# Minibinder recognition of a UPF0235 protein

The target was the UPF0235 protein C15orf40 homolog from Hymenoptera.

Target sequence: MLTRFTNGYRHLITTREMSKQRSAKNEKARKAATTTDNRSTGPVVYDKDGNVAIKIQAKPGAKCNNITDISDEAVGVAISAPPTEGEANAELTKYLASIFGLRKSDVSLDRGSRSRQKVVTVTGITTDQVLEKLKVEMQN

Starting minibinder sequence: SSRARRLADELERKIRRWEENGYDEFLLDDIDMYMQYVVEKGFGEENRRRAERALDEFFDVVEKYDLSDEEVLERQREFLRKARELA

In silico complex, binder last:
């Protein structure tokens, strides 16, 4: 029965090939994520230009600037500036530059993301250095 | 409350300014920060939770869909209306 044998053979090959492709893709992704200093997941990652991108959950109008938490989704940041006329956003970038020991011009807020989380781009630093400095600040 | 009403009035001014200035992205970022501030500072515990749900609804839509500036404006006004109802 050519049709039954051919159909069964094609089904088995297709199923095995799809399963093999999925497994190979998953293994590549895991290896890429674990083999270099190239951070590709979490709230602190490299962007396509090799700069550091930080996902920020900002809370303006706090008494003091503070790093409140570091989660898989975002870095929580309390900002001591009033939420008017861009003051909170300017204080955010100034505060992060101070934490990282960088110039204000090395820290920029990505605009118009239409997201609750803000993205801050940082040049002249590694993801590991960013995470270390954020953890030190959170303990203060 | 009077605080919630004052914050909602300022939010309305910011939303109008955004429209009047051609939907400038810096002004949009200010509005987003101010909406969070309205939720955090404008209400007591029970109404804060309701305001938080309204803010969640706003961001769920604007993050998921590719809205025009005019459609985002409509959603900002919807949040503002809900915030005024709680005030």
């Amino acid at each position: 029965m050519l049709t039954r044998f051919t159909n069964g053979y094609r089904h088995l090959i297709t199923t095995r090939e799809m399963s093999k492709q999925r497994s190979a893709k998953n293994e590549k992704a895991r290896k890429a994520a674990t083999t270099t200093d190239n951070r590709s997941t979490g709230p602190v990652v490299y962007d396509k230009d090799g700069n550091v991108a930080i996902k920020i959950q900002a809370k303006p109008g706090a008494k003091c600037n503070n790093i409140t938490d570091i989660s898989d989704e975002a870095v929580g940041v309390a900002i001591s500036a009033p939420p008017t006329e861009g003051e909170a956003n300017a204080e955010l970038t100034k505060y992060l530059a101070s934490i990282f020991g960088l110039r204000k011009s090395d820290v920029s807020l990505d605009r118009g993301s239409r997201s609750r989380q803000k993205v801050v781009t940082v040049t002249g630093i590694t993801t590991d250095q960013v995470l270390e400095k954020l953890k030190v600040e959170m303990q203060n | 409350s009077s605080r919630a009403r004052r914050l909602a009035d300022e939010l309305e001014r910011k939303i109008r300014r955004w429209e009047e200035n051609g939907y400038d992205e810096f002004l949009l970022d200010d509005i987003d920060m101010y909406m969070q501030y309205v939720v955090e500072k404008g209400f007591g515990e029970e109404n804060r939770r309701r305001a938080e749900r309204a803010l969640d609804e706003f961001f769920d839509v604007v993050e998921k869909y590719d809205l025009s500036d005019e459609e985002v404006l409509e959603r900002q006004r919807e949040f503002l209306r809900k915030a005024r109802e709680l005030a």

All structures and effects described here were predicted by computation, and none was checked by experiment.

1. The double mutation Q36→R/Y37→F was predicted to be severely damaging relative to the starting design, which remained the baseline. Both positions lay in helix 2 of the binder, where Q36 only grazed target Q57, A58 and R116, and Y37 rested against target P83. The variant could not be placed reliably on the target, so its contacts were unknown. An arginine near target R116 may have been repelled, or the tyrosine hydroxyl may have mattered, but the two effects could not be separated.

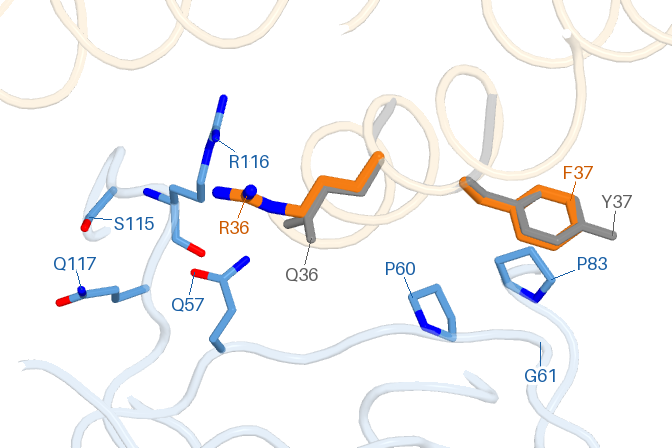
Q36→R/Y37→F overlaid on the earlier pose, with old side chains in gray, new ones in orange and target residues, including Q57, P83 and R116, in blue. Throughout, dashed lines are the polar contacts of just the one model drawn; the discussion ignores those that don't recur across predictions.

2. Predicted affinity fell steeply with Y34→V/Y37→F/V72→D, and the baseline was unchanged. Both helix 2 tyrosines had lain against target P83, while V72 in helix 4 had touched target R114. No dependable binding mode emerged for the variant. Aromatic rings pair well with proline, so a short valine at position 34 plausibly left P83 less well covered. However, Y37→F was shared with variant 1 and could have contributed to both losses.

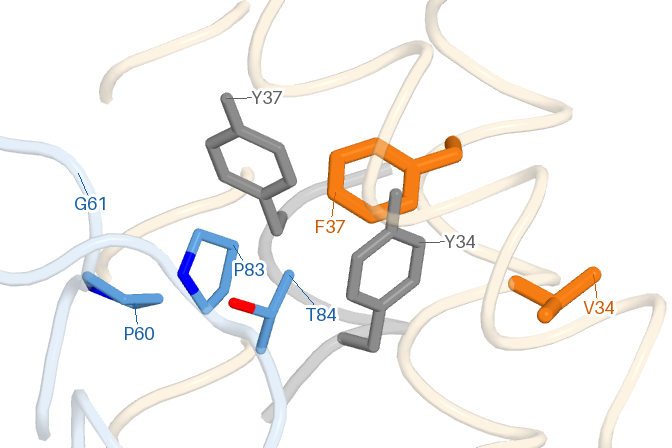
Y34→V and Y37→F overlaid on the earlier pose, beside target P60, G61, P83 and T84.

3. The single mutation F59→W, in helix 3, was expected to enhance affinity. Phenylalanine had contacted target S115 and R116, and tryptophan kept these partners while also reaching R114. Elsewhere, binder M33 gained contact with target P83 and binder Y37 with target G61, although binder E25 drew away from target R111. The larger indole probably covered more of this loop, whose long arginine side chains offer good surfaces for an aromatic ring. This variant became the baseline.

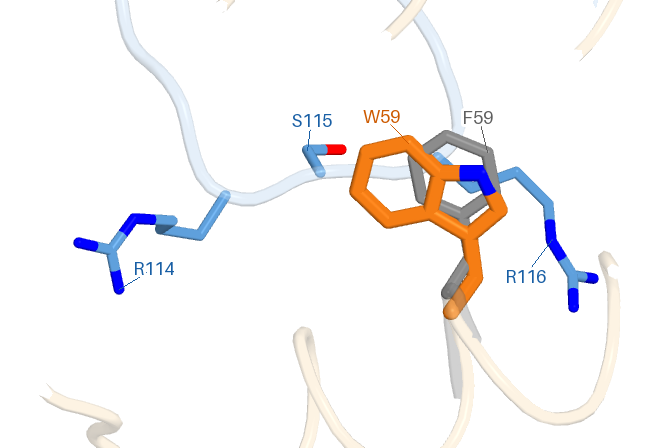
F59→W beside target R114, S115 and R116, with the old binder overlaid on the new pose.

4. In helix 4, V72→Q was predicted to be tolerated, with no clear gain or loss. Glutamine preserved the contact that valine had made with target R114 and added a hydrogen bond to it, and binder L28 also came against that arginine. The added bond may only have repaid the cost of taking a flexible, polar side chain out of water. The baseline kept V72.

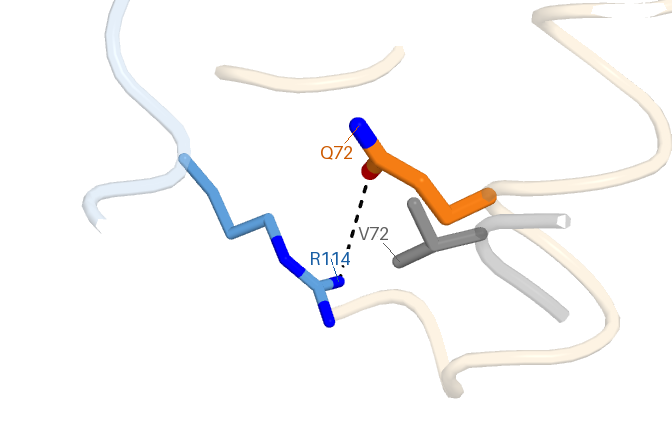
V72→Q beside target R114.

5. With D30→E/W59→F, predicted affinity stayed about level. In helix 2, D30 had touched target E85 and hydrogen-bonded to the backbone of E85 and G86. The longer glutamate kept those bonds and lay against target P83 and T84, while binder K14 gained a hydrogen bond to T84. Meanwhile, phenylalanine at position 59 no longer reached target R114, binder M33 lost target P60 and P83, and binder R17 lost its salt bridge to target E85. Since tryptophan had been favored in variant 3, a benefit from E30 may have offset its removal. Neither mutation was adopted here.

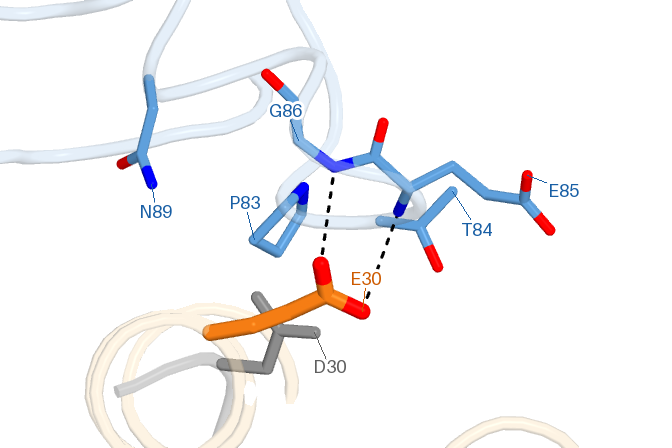
D30→E beside target P83, T84, E85, G86 and N89.

6. The variant carrying E25→D/F26→E/K64→N was predicted to bind more tightly. In helix 2, E25 had only skimmed target R111 and G112, whereas the shorter aspartate settled against them. E26 maintained the contact of F26 with R111 and added a salt bridge. Position 64, in helix 3, had no persistent partner before or after. The binder also shifted, forming a salt bridge between its E40 and target K59 but bringing its like-charged R48 near the same lysine. Better charge matching around R111 was a reasonable explanation, though no mutation was tested alone. All three entered the baseline.

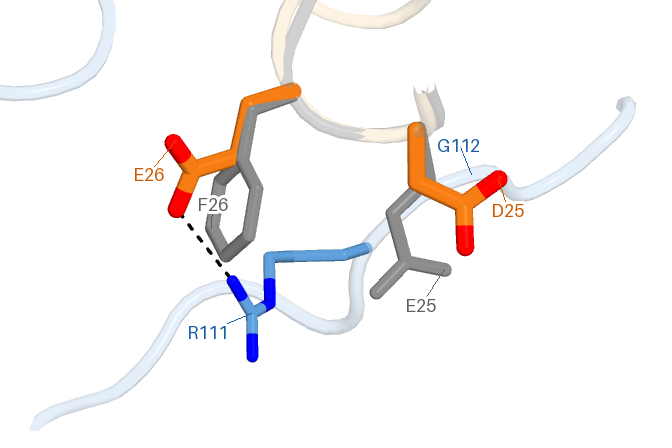
E25→D and F26→E beside target R111 and G112, with the old binder overlaid on the new pose.

7. D29→K/N64→W was expected to reduce affinity greatly and was discarded. D29 in helix 2 had lain against target R111 and hydrogen-bonded to the backbone of G112, while N64 had made no lasting contact. The variant had no trustworthy placement on the target. Lysine cannot accept a hydrogen bond as a carboxylate does, and it would have put positive charge beside R111. The charge reversal was therefore a likely cause, although the bulky tryptophan could also have interfered.

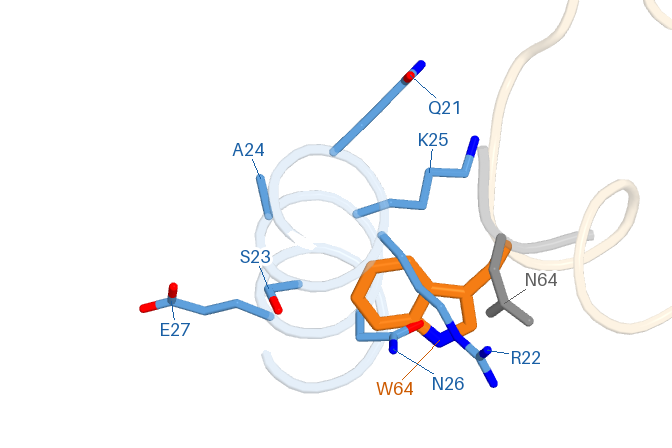
N64→W overlaid on the earlier pose, near target residues Q21 through E27.

8. Predicted affinity fell with D29→N/E40→Y/D69→Q, which removed acidic groups from helices 2 and 4. N29 lacked the hydrogen bond to target G112 and only brushed R111 and its surroundings. Y40 did not hold target K59 as E40 had, and Q69 replaced a salt bridge to target R114 with a glancing contact. The binder shifted, gaining contact with target T84 but losing the salt bridge from its E26 to R111. The pattern suggested that neutral polar groups were, collectively, poor substitutes for carboxylates against these basic residues. The baseline was retained.

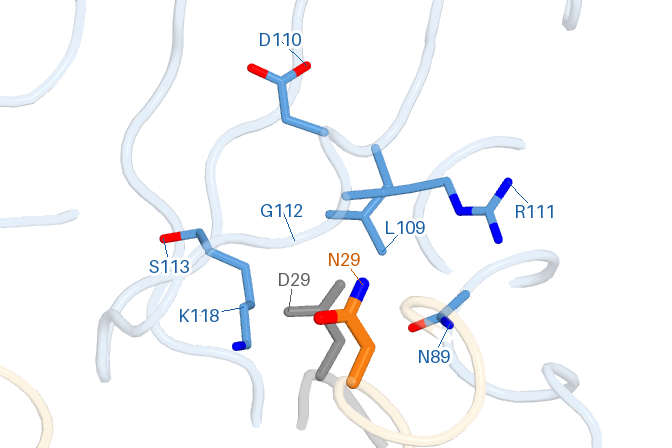
D29→N among target N89, D110, R111, G112 and K118.

9. On its own, E71→K in helix 4 was predicted to be strongly damaging. Neither glutamate nor lysine had a stable contact with the target, yet the binder moved: its D32 lost a salt bridge to target K118, and its Q36 left target P60. Local contacts did not explain the result. One possibility was that a more positive binder was less attracted at long range to this basic site. E71 stayed in the baseline.

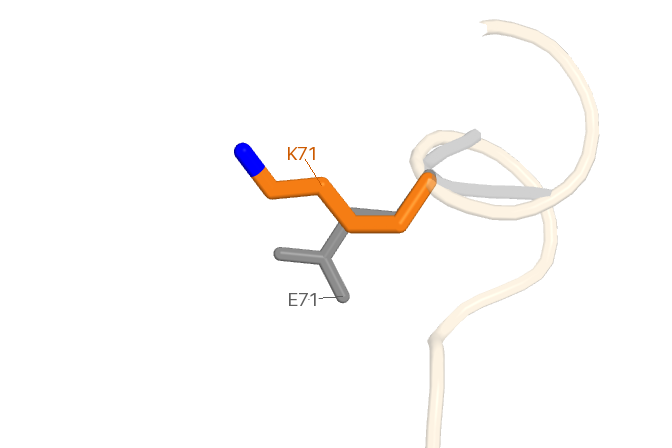
E71→K with the old binder overlaid on the new pose and no target residue near enough to show.

10. The pair D30→E/E40→L, both in helix 2, was predicted to be advantageous. In the baseline, D30 had hydrogen-bonded only to the backbone of target G86. E30 bonded to the backbone of E85 as well and fitted against P83 and T84, and binder K14 again formed a hydrogen bond to T84. The extra methylene apparently let the carboxylate sit better in this loop. L40 gave up the salt bridge to target K59 but still touched that residue, and in the shifted complex binder R48 was no longer close to it, which may have eased repulsion. Both mutations were carried into the new baseline.

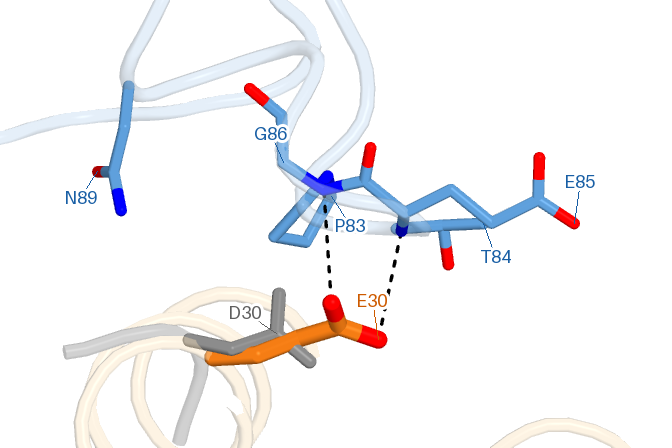
D30→E alongside target residues P83 through G86 and N89.

11. K82→R left predicted affinity essentially unchanged. This helix 4 position made no sustained contact with the target as either residue, and the mutation conserved its positive charge, consistent with the neutral result. The baseline kept K82.

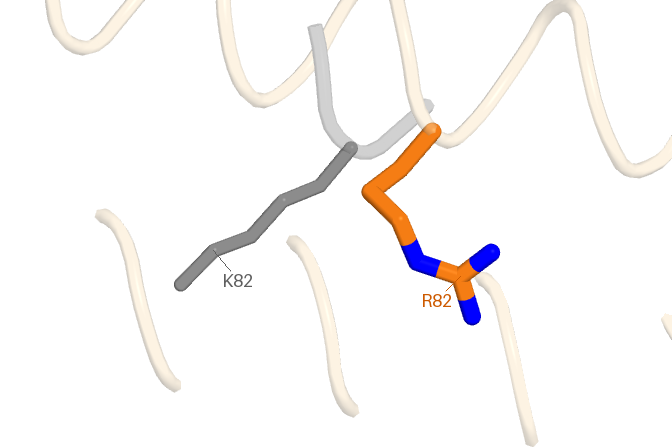
K82→R, with no target residue close enough to be drawn.

12. With L28→T/W59→Q/E78→L, the design was predicted to bind far more weakly. T28 in helix 2 still met target G112, as leucine had, and position 78 in helix 4 had no regular partner in either form. W59 had covered target S115 and R116, whereas glutamine reached only R116. As the binder shifted, its V62 left target R114 and its D32 lost packing against target K118, although its E63 gained a salt bridge to R116. Loss of the aromatic surface would fit variant 3, but the other mutations may have shared responsibility. None was kept.

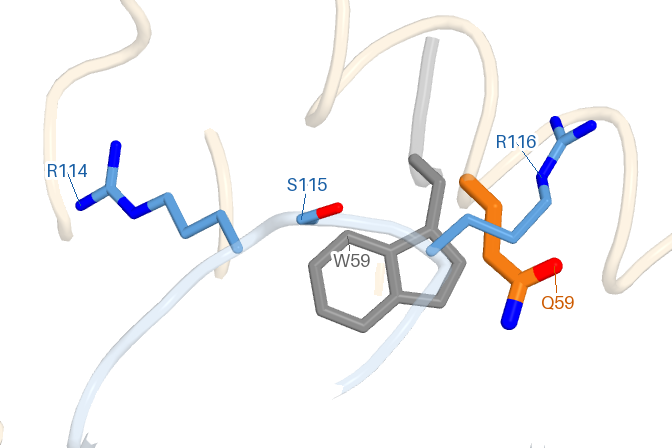
W59→Q beside target R114, S115 and R116.

13. E26→R/E30→L brought a large fall in predicted affinity, and the baseline stood. Binder E26 had rested on target R111, and binder E30 had engaged the target loop from P83 to G86. No reliable complex was obtained for the variant. Arginine would presumably have faced a like charge at R111, and a leucine side chain could not have hydrogen-bonded to the loop backbone. Either change, or both, could have accounted for the loss.

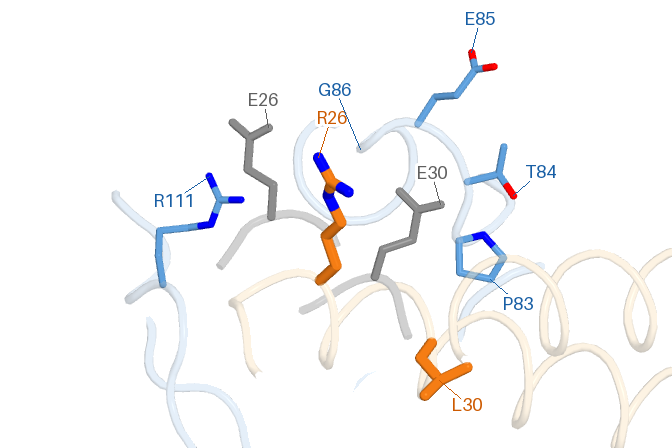
E26→R/E30→L overlaid on the earlier pose, with target R111 and P83 through G86.

14. E30→D/K82→R was expected to reduce affinity and was not carried forward. Aspartate kept the hydrogen bond to the backbone of target G86 but lost the one to E85, along with the packing against P83 and T84. The bond from binder K14 to T84 also disappeared, while position 82 remained without a partner. Because K82→R alone had been neutral, the shorter side chain at position 30 was the probable cause.

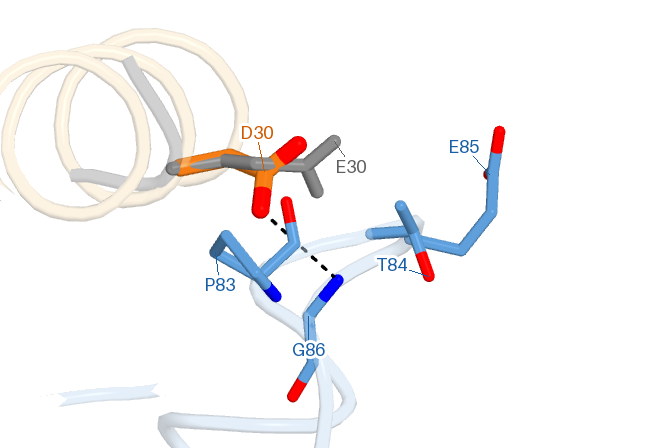
E30→D beside target P83, T84, E85 and G86, with the old binder overlaid on the new pose.

15. Made alone, E30→D was predicted to be damaging. Where glutamate had packed and hydrogen-bonded along the target loop from P83 to G86, aspartate here made only marginal contact, and binder K14 again lost target T84. Since the charge was the same, the comparison pointed to side-chain reach, and it supported a contribution from E30 to the gain in variant 10. The baseline kept glutamate.

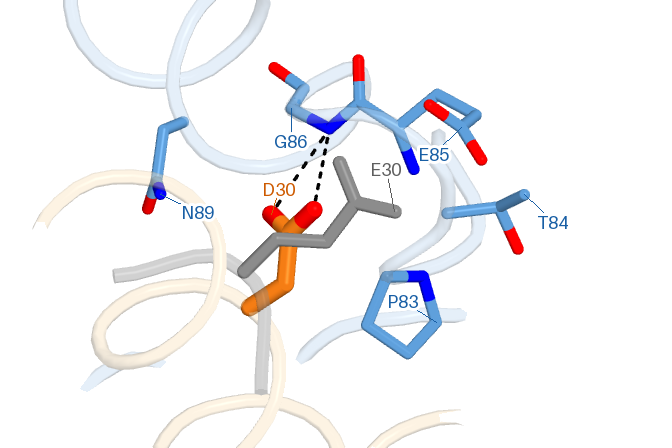
E30→D near target P83, T84, E85, G86 and N89.

16. Y37→Q/L55→F/R75→H was expected to reduce affinity sharply. Binder Y37, in helix 2, had lain against target P60, G61 and P83, whereas L55 in helix 3 had only brushed target R116 and R75 in helix 4 had only grazed target L2. The variant found no convincing position on the target, leaving its contacts unknown. Glutamine lacks a ring to set against the two prolines, which may have cost much of that packing. Every variant that replaced Y37 fared badly, but each carried other mutations, so the tyrosine's role remained an inference. The baseline was unchanged.

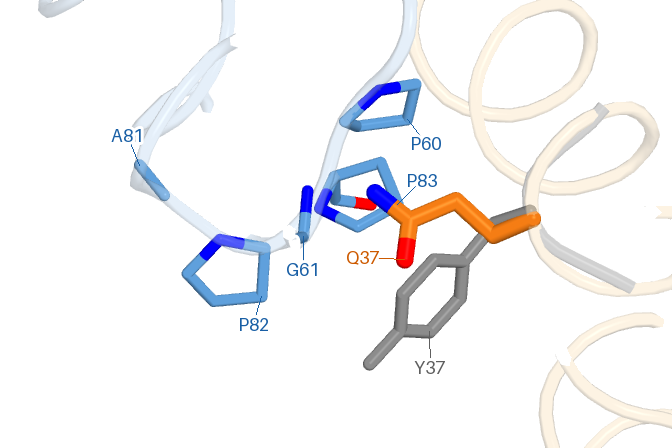
Y37→Q overlaid on the earlier pose, beside target P60, G61, A81, P82 and P83.

The best design overall was variant 10, which carried E25→D/F26→E/D30→E/E40→L/F59→W/K64→N relative to the start. It was predicted to bind far more tightly than the starting design, and its interface was modelled with confidence.

Final sequence: SSRARRLADELERKIRRWEENGYDDELLDEIDMYMQYVVLKGFGEENRRRAERALDEFWDVVENYDLSDEEVLERQREFLRKARELA

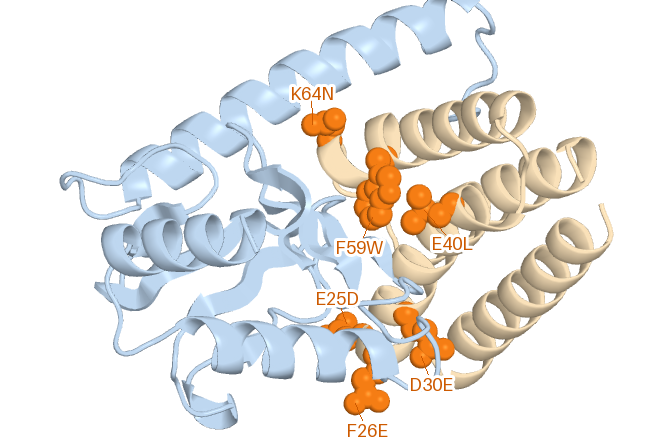
The final complex, with the target in pale blue, the binder in pale orange and side chains that differ from the start as orange spheres.

Against this target, the predictions favored acidic side chains facing the basic stretch from R111 to K118. In the final model, binder D25, E26 and D29 lay along target R111 and G112, although the E26 salt bridge seen in variant 6 did not persist. Salt bridges joined binder D29 and D32 to target K118, binder D56 to target R116, and binder D69 to target R114.

Two predicted preferences at the interface were isolated by single mutations. Binder position 30 favored glutamate, which was long enough to reach the backbone of target E85 and G86 while lying against P83 and T84. Position 59 favored tryptophan, set against target S115 and R116. Binder M33, Y34 and Y37 supplied a nonpolar and aromatic surface around target P60 and P83, though their individual importance was not established. Position 72 accepted valine or glutamine, and position 40 accepted leucine in company with E30.

The predictions disfavored turning acidic binder residues into basic ones, even at position 71, which had no direct partner. They also disfavored shortening E30, and combinations that neutralized several interface carboxylates, replaced the tyrosines facing target P83 or removed the aromatic ring at position 59.